# Substitutions on a three-helix minibinder against a mycobacterial sigma factor

One tyrosine stands out on this target site: it is the only aromatic residue among those lining it, set in a surface of small, nonpolar and charged side chains. The target is a sigma-70 family RNA polymerase sigma factor from Mycobacteriales, possibly a single domain of it. Sigma factors direct RNA polymerase to promoters.

Target sequence: MVARDVTDIHTARLAQAAGRGDRTALAAFVRATQDDLWRFHAHVSGADCAEDLAQETYLQALSRLPGFTGRSSARAWLLAIARQVGIDHLHRRVARPRISARVDWSAMADRAAEDTPSEHDDFVELNLLLGALTPEQREALVLTQVIGMSYAQAAGVMGCRVSTIRTRVAAAREQLIAARTGGAQTG

Starting binder, the first template: DFEKEFKELAEKKEEVEELLDSSDLSKEEKERIMLRFIIDFIKFESDYKKNGGLDGEDAEIFKELEKAFDKFWKKFWKIIEEDKKKKKKKK

The two are predicted to dock like this:
């Protein structure tokens, strides 16, 4: 099953054309990547800042597009920029705890269930449990399990070895399993 | 919601143009606000195509948004071309 690989090749071609000044290719590149960026920032930094961070990511990516060679995944290249944007965001601010309780979690959960076969029942539950992970564990889990990158691609995004991604994902899964099995009756 | 996005984008165009005339922003800050508009327009353009477009006075406003996008995009590429010249000379 290589549908994601075909999409990656097409997205890389769009990024290359955009890097040569092709306006239509730029628009198509943004459309092809915006959901991945929002999901990354929403799960790593929080839903309340995800749109701003995604926009900041594109702002930084635009200045770097002429340097994109197309020899690697444009998704991975863009998410590496997104990761740095998120790190810079955390360094600059004390957390702003304006998480809206009015987000339609039912609609988000329905979409997550359709996109992620029955391995994950509840997108909202995943978000709550992500708070217990180290930042690196959270990033590795989100890149591989939510966004669906290969471990090799995630290693490229995070600037580490593939074995490090494996270790981080395994540790994250253990913590999520422990949190679910240790749940209290009083909520 | 499409109509809210359209109104916000038109307001953003006016804000960007006003800020670009301001002496309070650095060149880098002015470039950032132009690029922010570029991304917002791209997102709106996707919704515009799904919605079947605009008509009447709104279609004329959309044409002005397109002109602003093209102007800011050209300025961005002019900067990139100047950077390429500097790198070639240093080689």

Every structure and binding outcome here was computed, and none has been tested at the bench.

The tyrosine is Y58 of the target. Near it lie target residues L59, L62, Q55 and E56; further along are L26, A27 and V30, then R23 and the G19–G21 stretch, with P66 close by. The binder covered this surface with helices 2 and 3. Each round below was compared with the template of the moment.

## 1. I42R + I80V

I42R + I80V was predicted to render the binder far less potent than the template, which was kept. In the template, I42 on helix 2 packed against target L26, A27 and V30, while I80 on helix 3 rested on target P66. Neither replacement could be placed reliably. A likely reason is that R42 brought charge into a nonpolar patch, though the pair was not separated.

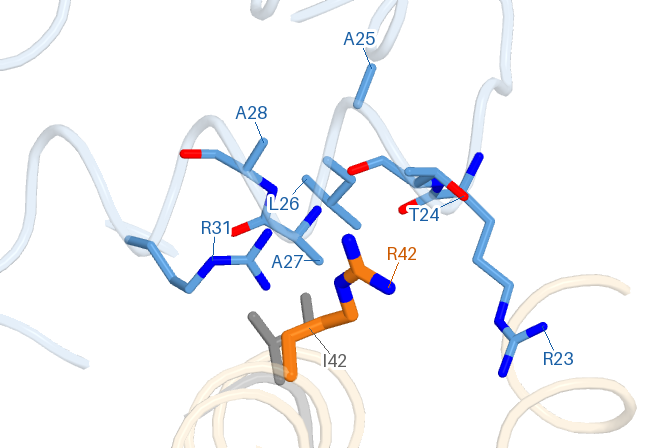
Close-up of I42R laid onto the earlier design's pose, with the old side chain gray, the new one orange and target residues, including L26, A27 and R31, blue. The close-ups each come from a single predicted structure, whose polar contacts are dashed; the text follows the consensus of the predictions, so the two can differ.

## 2. L35F + W77K

The predicted outcome of L35F + W77K was a loss of binding, and the template stayed. L35 on helix 2 had packed against target L59 and L62; W77 on helix 3 had covered target G19, R20, G21 and P66. The model gave no dependable position for either new side chain. Losing the broad indole ring at 77 may have cost contact, but the share of each substitution is unknown.

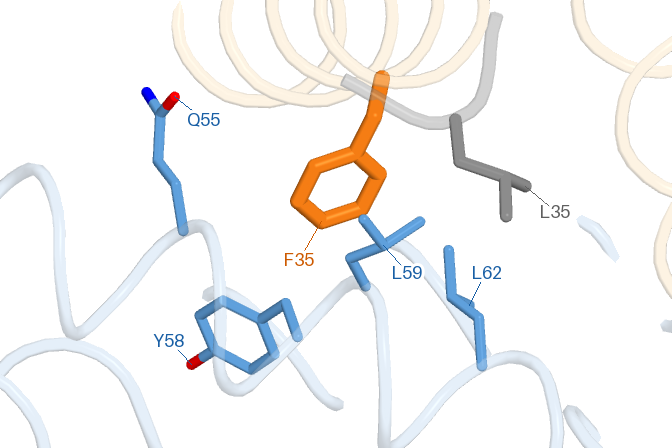
Close-up of L35F with target residues Q55, Y58, L59 and L62.

## 3. R32M + F69H

The R32M + F69H variant was predicted to bind the target less tightly than the template, which was retained. R32 on helix 2 had formed a salt bridge with target E56, and F69 on helix 3 had packed on target R23. The new contacts were not resolved with confidence. M32 cannot pair with the charge of E56, which may have contributed; the round does not isolate it.

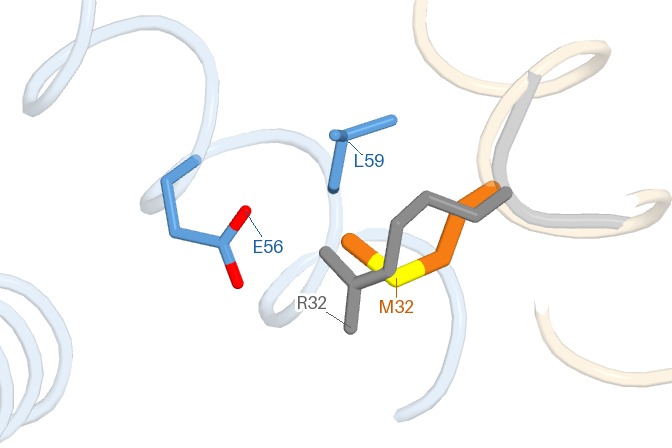
Close-up of R32M laid onto the earlier design's pose, with target residues E56 and L59.

## 4. F69D

Introduced alone into this binder, F69D was a predicted setback for binding, so the template did not change. F69 had packed on target R23, and the position of D69 was uncertain. An acid near an arginine might have been expected to help. The result suggests that the large nonpolar ring was worth more here than an added negative charge, particularly as the binder's D70 already formed a salt bridge with R23.

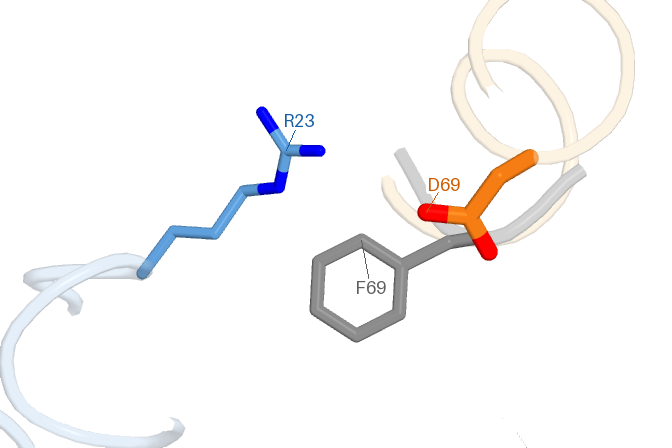
Close-up of F69D laid onto the earlier design's pose, beside target R23.

## 5. I39Y + W73Q

I39Y + W73Q made predicted binding weaker, and the template was carried on. I39 on helix 2 had packed on target Y58. W73 on helix 3 had packed on target G21 and L26, and its side chain had hydrogen-bonded to the backbone of G21. Neither new residue had a well-defined pose. Q73 is polar but lacks the aromatic surface of tryptophan, a plausible part of the loss that this paired round cannot confirm.

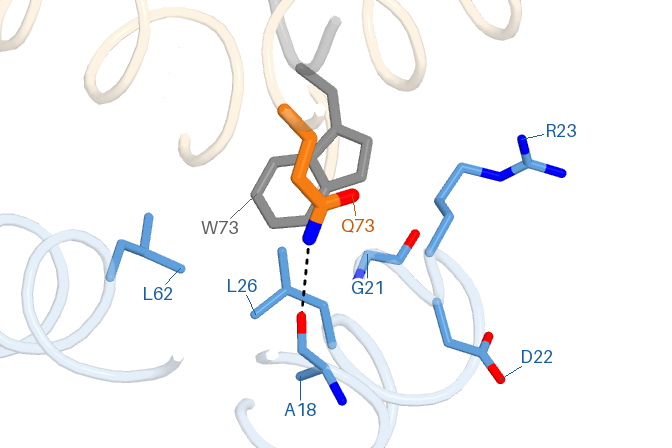
Close-up of W73Q with target residues including G21, R23, L26 and L62.

## 6. E5K + F76Y

Predicted outcome for E5K + F76Y: a gain of affinity. The double variant became the new template. Position 5 on helix 1 had no lasting contact with the target before or after the change. On helix 3, F76 had packed on target L62, whereas Y76 touched L62 and S63 only lightly. These contacts do not explain the gain, and neither substitution can be credited separately.

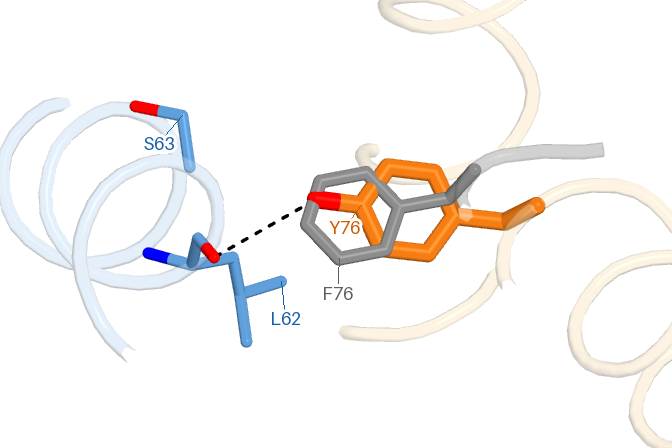
Close-up of F76Y with target residues L62 and S63.

## 7. I42Q + W77D

I42Q + W77D was predicted to render the binder far less potent than the template, which was left as it was. I42 had packed on target L26, A27 and V30, and W77 on target G19, R20 and G21. Neither replacement settled into a reliable position. Both substitutions exchanged nonpolar surface for polar or charged groups, which probably suited these contacts poorly, though their effects were combined.

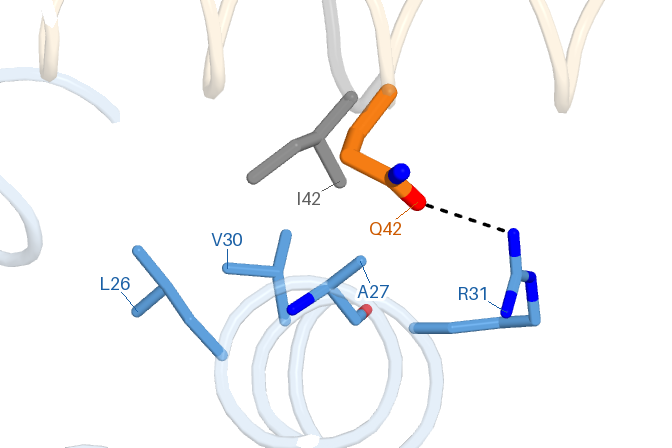
Close-up of I42Q with target residues L26, A27, V30 and R31.

## 8. W77D

The predicted outcome of W77D alone was a large loss of binding, and the template was unchanged. W77 had covered target G19, R20 and G21; D77 had no trustworthy placement. Even with R20 nearby to attract an acid, the small charged side chain apparently could not replace the surface of the indole.

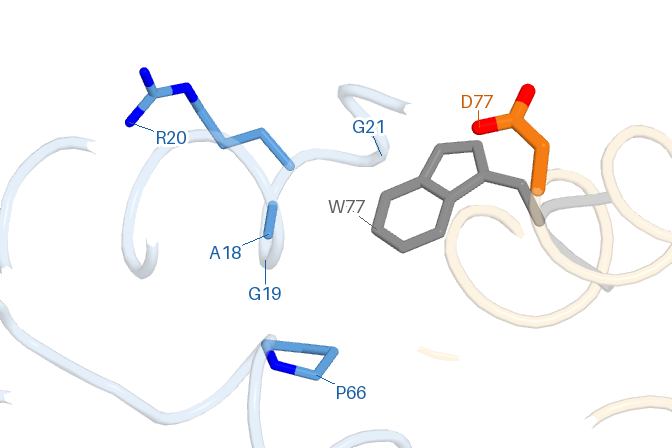
Close-up of W77D with target residues including G19, R20, G21 and P66.

## 9. D40A + K43M

The D40A + K43M variant was predicted to bind the target more tightly than the template, and it took the template's place. On helix 2, D40 had hydrogen-bonded to target Q55, while K43 had formed a salt bridge with target E51 and packed on Y58. A40 made no stable contact, and M43 packed on Q55. Two polar interactions were therefore lost in a variant that improved. The flexible, nonpolar M43 may suit this surface, but the pair was never split.

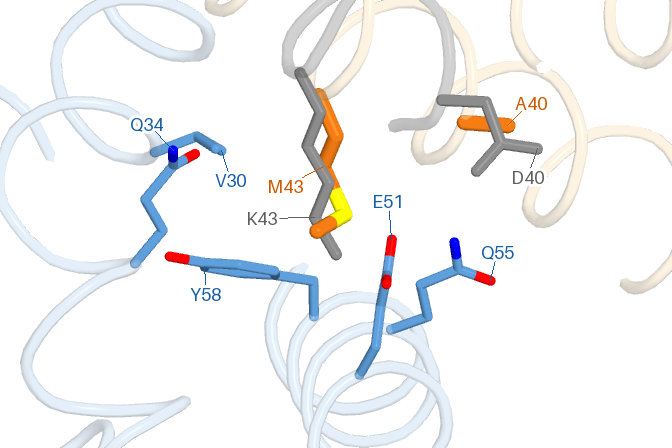
Close-up of D40A and K43M with target residues V30, Q34, E51, Q55 and Y58.

## 10. L35A

Introduced into this binder, L35A was a predicted improvement for binding and became part of the new template. L35 had packed on target L59 and L62; the much smaller A35 made only faint contact with them, and binder W73 also lost its packing on L62. The listed contacts shrank, so they do not explain the gain. Relief of crowding is possible but was not shown.

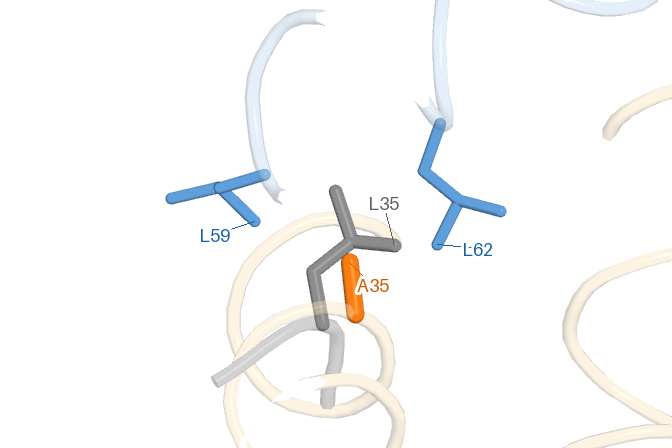
Close-up of L35A with target residues L59 and L62.

## 11. I39F

I39F made predicted binding much weaker, and the template held. I39 had packed on target Q55, Y58 and L62. F39 reached L26, V30, Y58 and L62, but the whole binder shifted. The binder's K5 lost a salt bridge with target E51, and M43 lost its packing on Q55, while R36 gained contact with target W105. The larger ring probably did not fit without disturbing its surroundings.

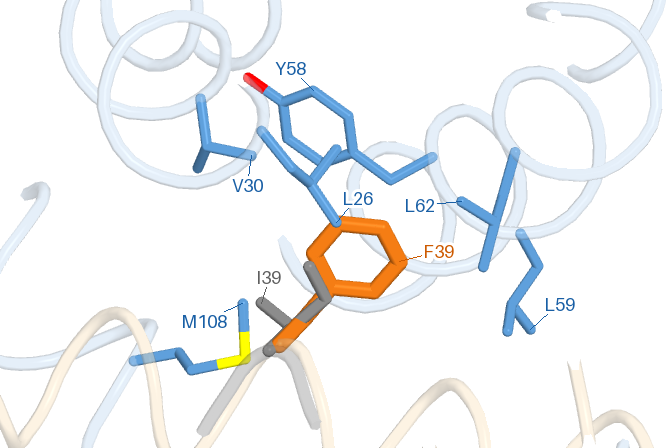
Close-up of I39F, the old binder laid onto the new pose, with target residues including L26, V30, Y58 and L62.

## 12. W77D

Predicted outcome for W77D, now tried in the newer template: a loss of affinity. The template was not replaced. W77 had packed on target G19, G21 and P66; D77 only grazed G21, and the neighboring W73 lost its hydrogen bond to the G21 backbone. R36 gained a salt bridge with target E56, evidently without compensating. Loss of the large aromatic surface again fits the result.

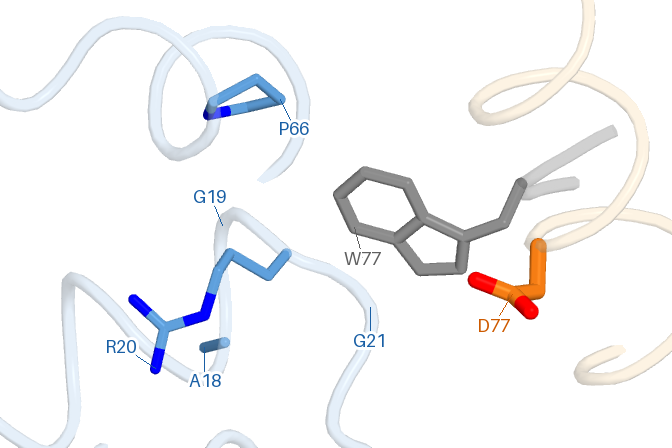
Close-up of W77D in the newer template with target residues including G19, R20, G21 and P66.

## 13. I42Y

I42Y was predicted to render the binder far less potent than the template, which remained in place. I42 had packed on target A27 and V30. Y42 packed on both and on L26, and its side chain hydrogen-bonded to the backbone of R23. More contacts thus accompanied a worse prediction. Like R42 and Q42 before it, Y42 put a polar group at a largely nonpolar spot, which may be the common fault.

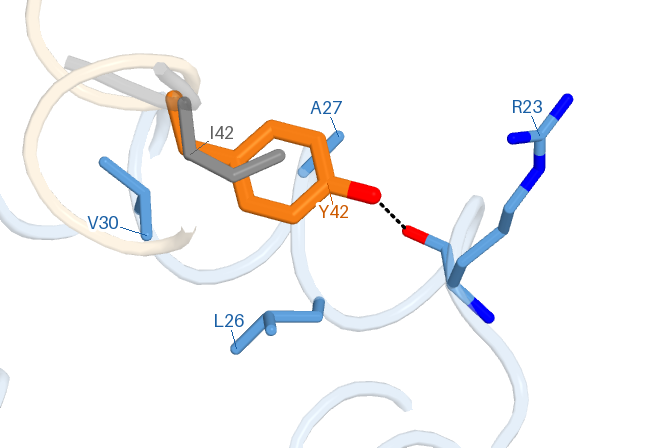
Close-up of I42Y with target residues R23, L26, A27 and V30.

## 14. R36K + W77D

The predicted outcome of R36K + W77D was a large loss of binding, and the template was kept. On helix 2, K36 still packed on target L59, as R36 had. D77 again made only slight contact with G21, and W73 again lost its hydrogen bond there. W77D alone had already weakened this template, so it probably accounts for much of the loss; any added cost of R36K remains tentative.

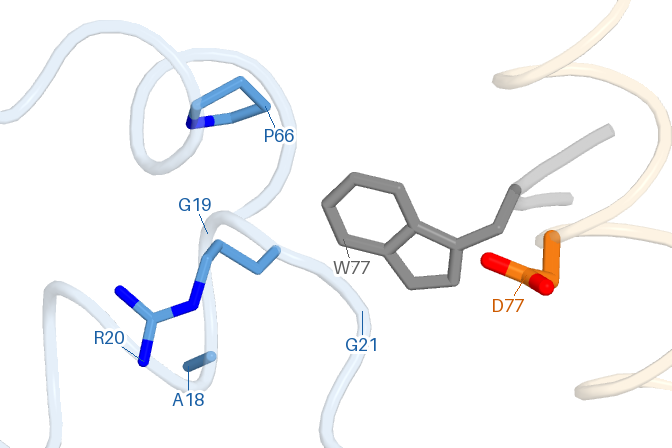
Close-up of W77D from the double variant with target residues including G19, R20, G21 and P66.

## 15. I61M

The I61M variant was predicted to bind the target about as tightly as the template, which was not replaced. Position 61 on helix 3 had no steady target contact with either residue. Salt bridges appeared elsewhere, from binder K50 to target D35 and from binder E66 to target R23, without a predicted benefit. One nonpolar side chain replaced another away from the interface, consistent with little change.

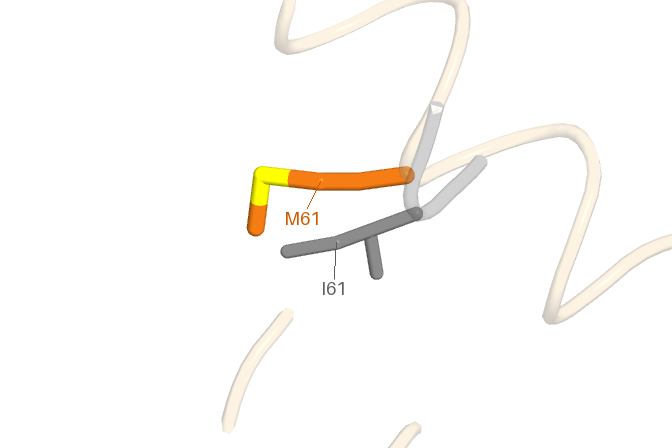
Close-up of I61M, where no target residue is close enough to be drawn.

## The final design

The overall best was the template from round 10, carrying E5K, F76Y, D40A, K43M and L35A. It was predicted to bind far better than the starting binder, with a confidently modeled interface.

Final binder: DFEKKFKELAEKKEEVEELLDSSDLSKEEKERIMARFIIAFIMFESDYKKNGGLDGEDAEIFKELEKAFDKFWKKYWKIIEEDKKKKKKKK

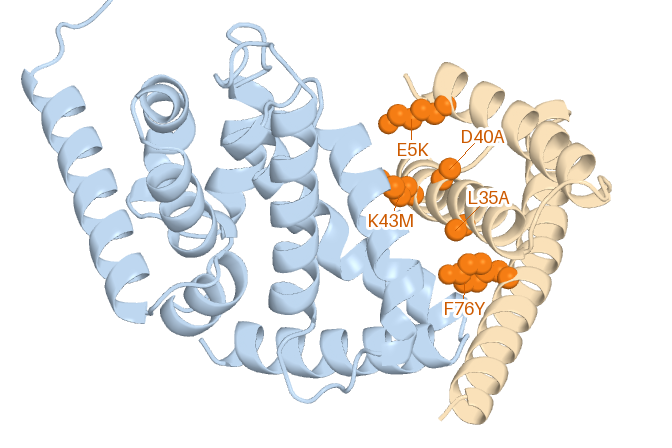
The whole final complex, with the target pale blue, the binder pale orange and the side chains that differ from the start shown as orange spheres.

## What this target wants from a binder

The predictions favor a large aromatic side chain at binder position 77, over target G19, G21 and P66. W77 was the best residue tried there: aspartate lowered predicted binding both times it was tested alone, and lysine fared badly in a pair. F69 also deserves keeping against target R23, since aspartate alone was worse. W73 packs on G21, R23 and L26 and bonds to the G21 backbone, but its only substitution was paired, so its importance is less certain.

On helix 2, position 42 favors isoleucine facing A27 and V30. Arginine, glutamine and tyrosine all accompanied large losses, and tyrosine did so alone. Position 39 favors isoleucine beside Y58; phenylalanine alone was much worse. Alanine was favored at position 35, where more bulk was not needed. M43 packs well on A54, Q55 and Y58, but its benefit cannot be separated from that of A40, nor that of Y76 from K5.

Charge seems most useful at the edges: K5 pairs with target E51, and D70 with R23. The predictions advise against placing polar or charged groups at position 42, trading W77 for a small acid, or judging a substitution by its number of contacts alone.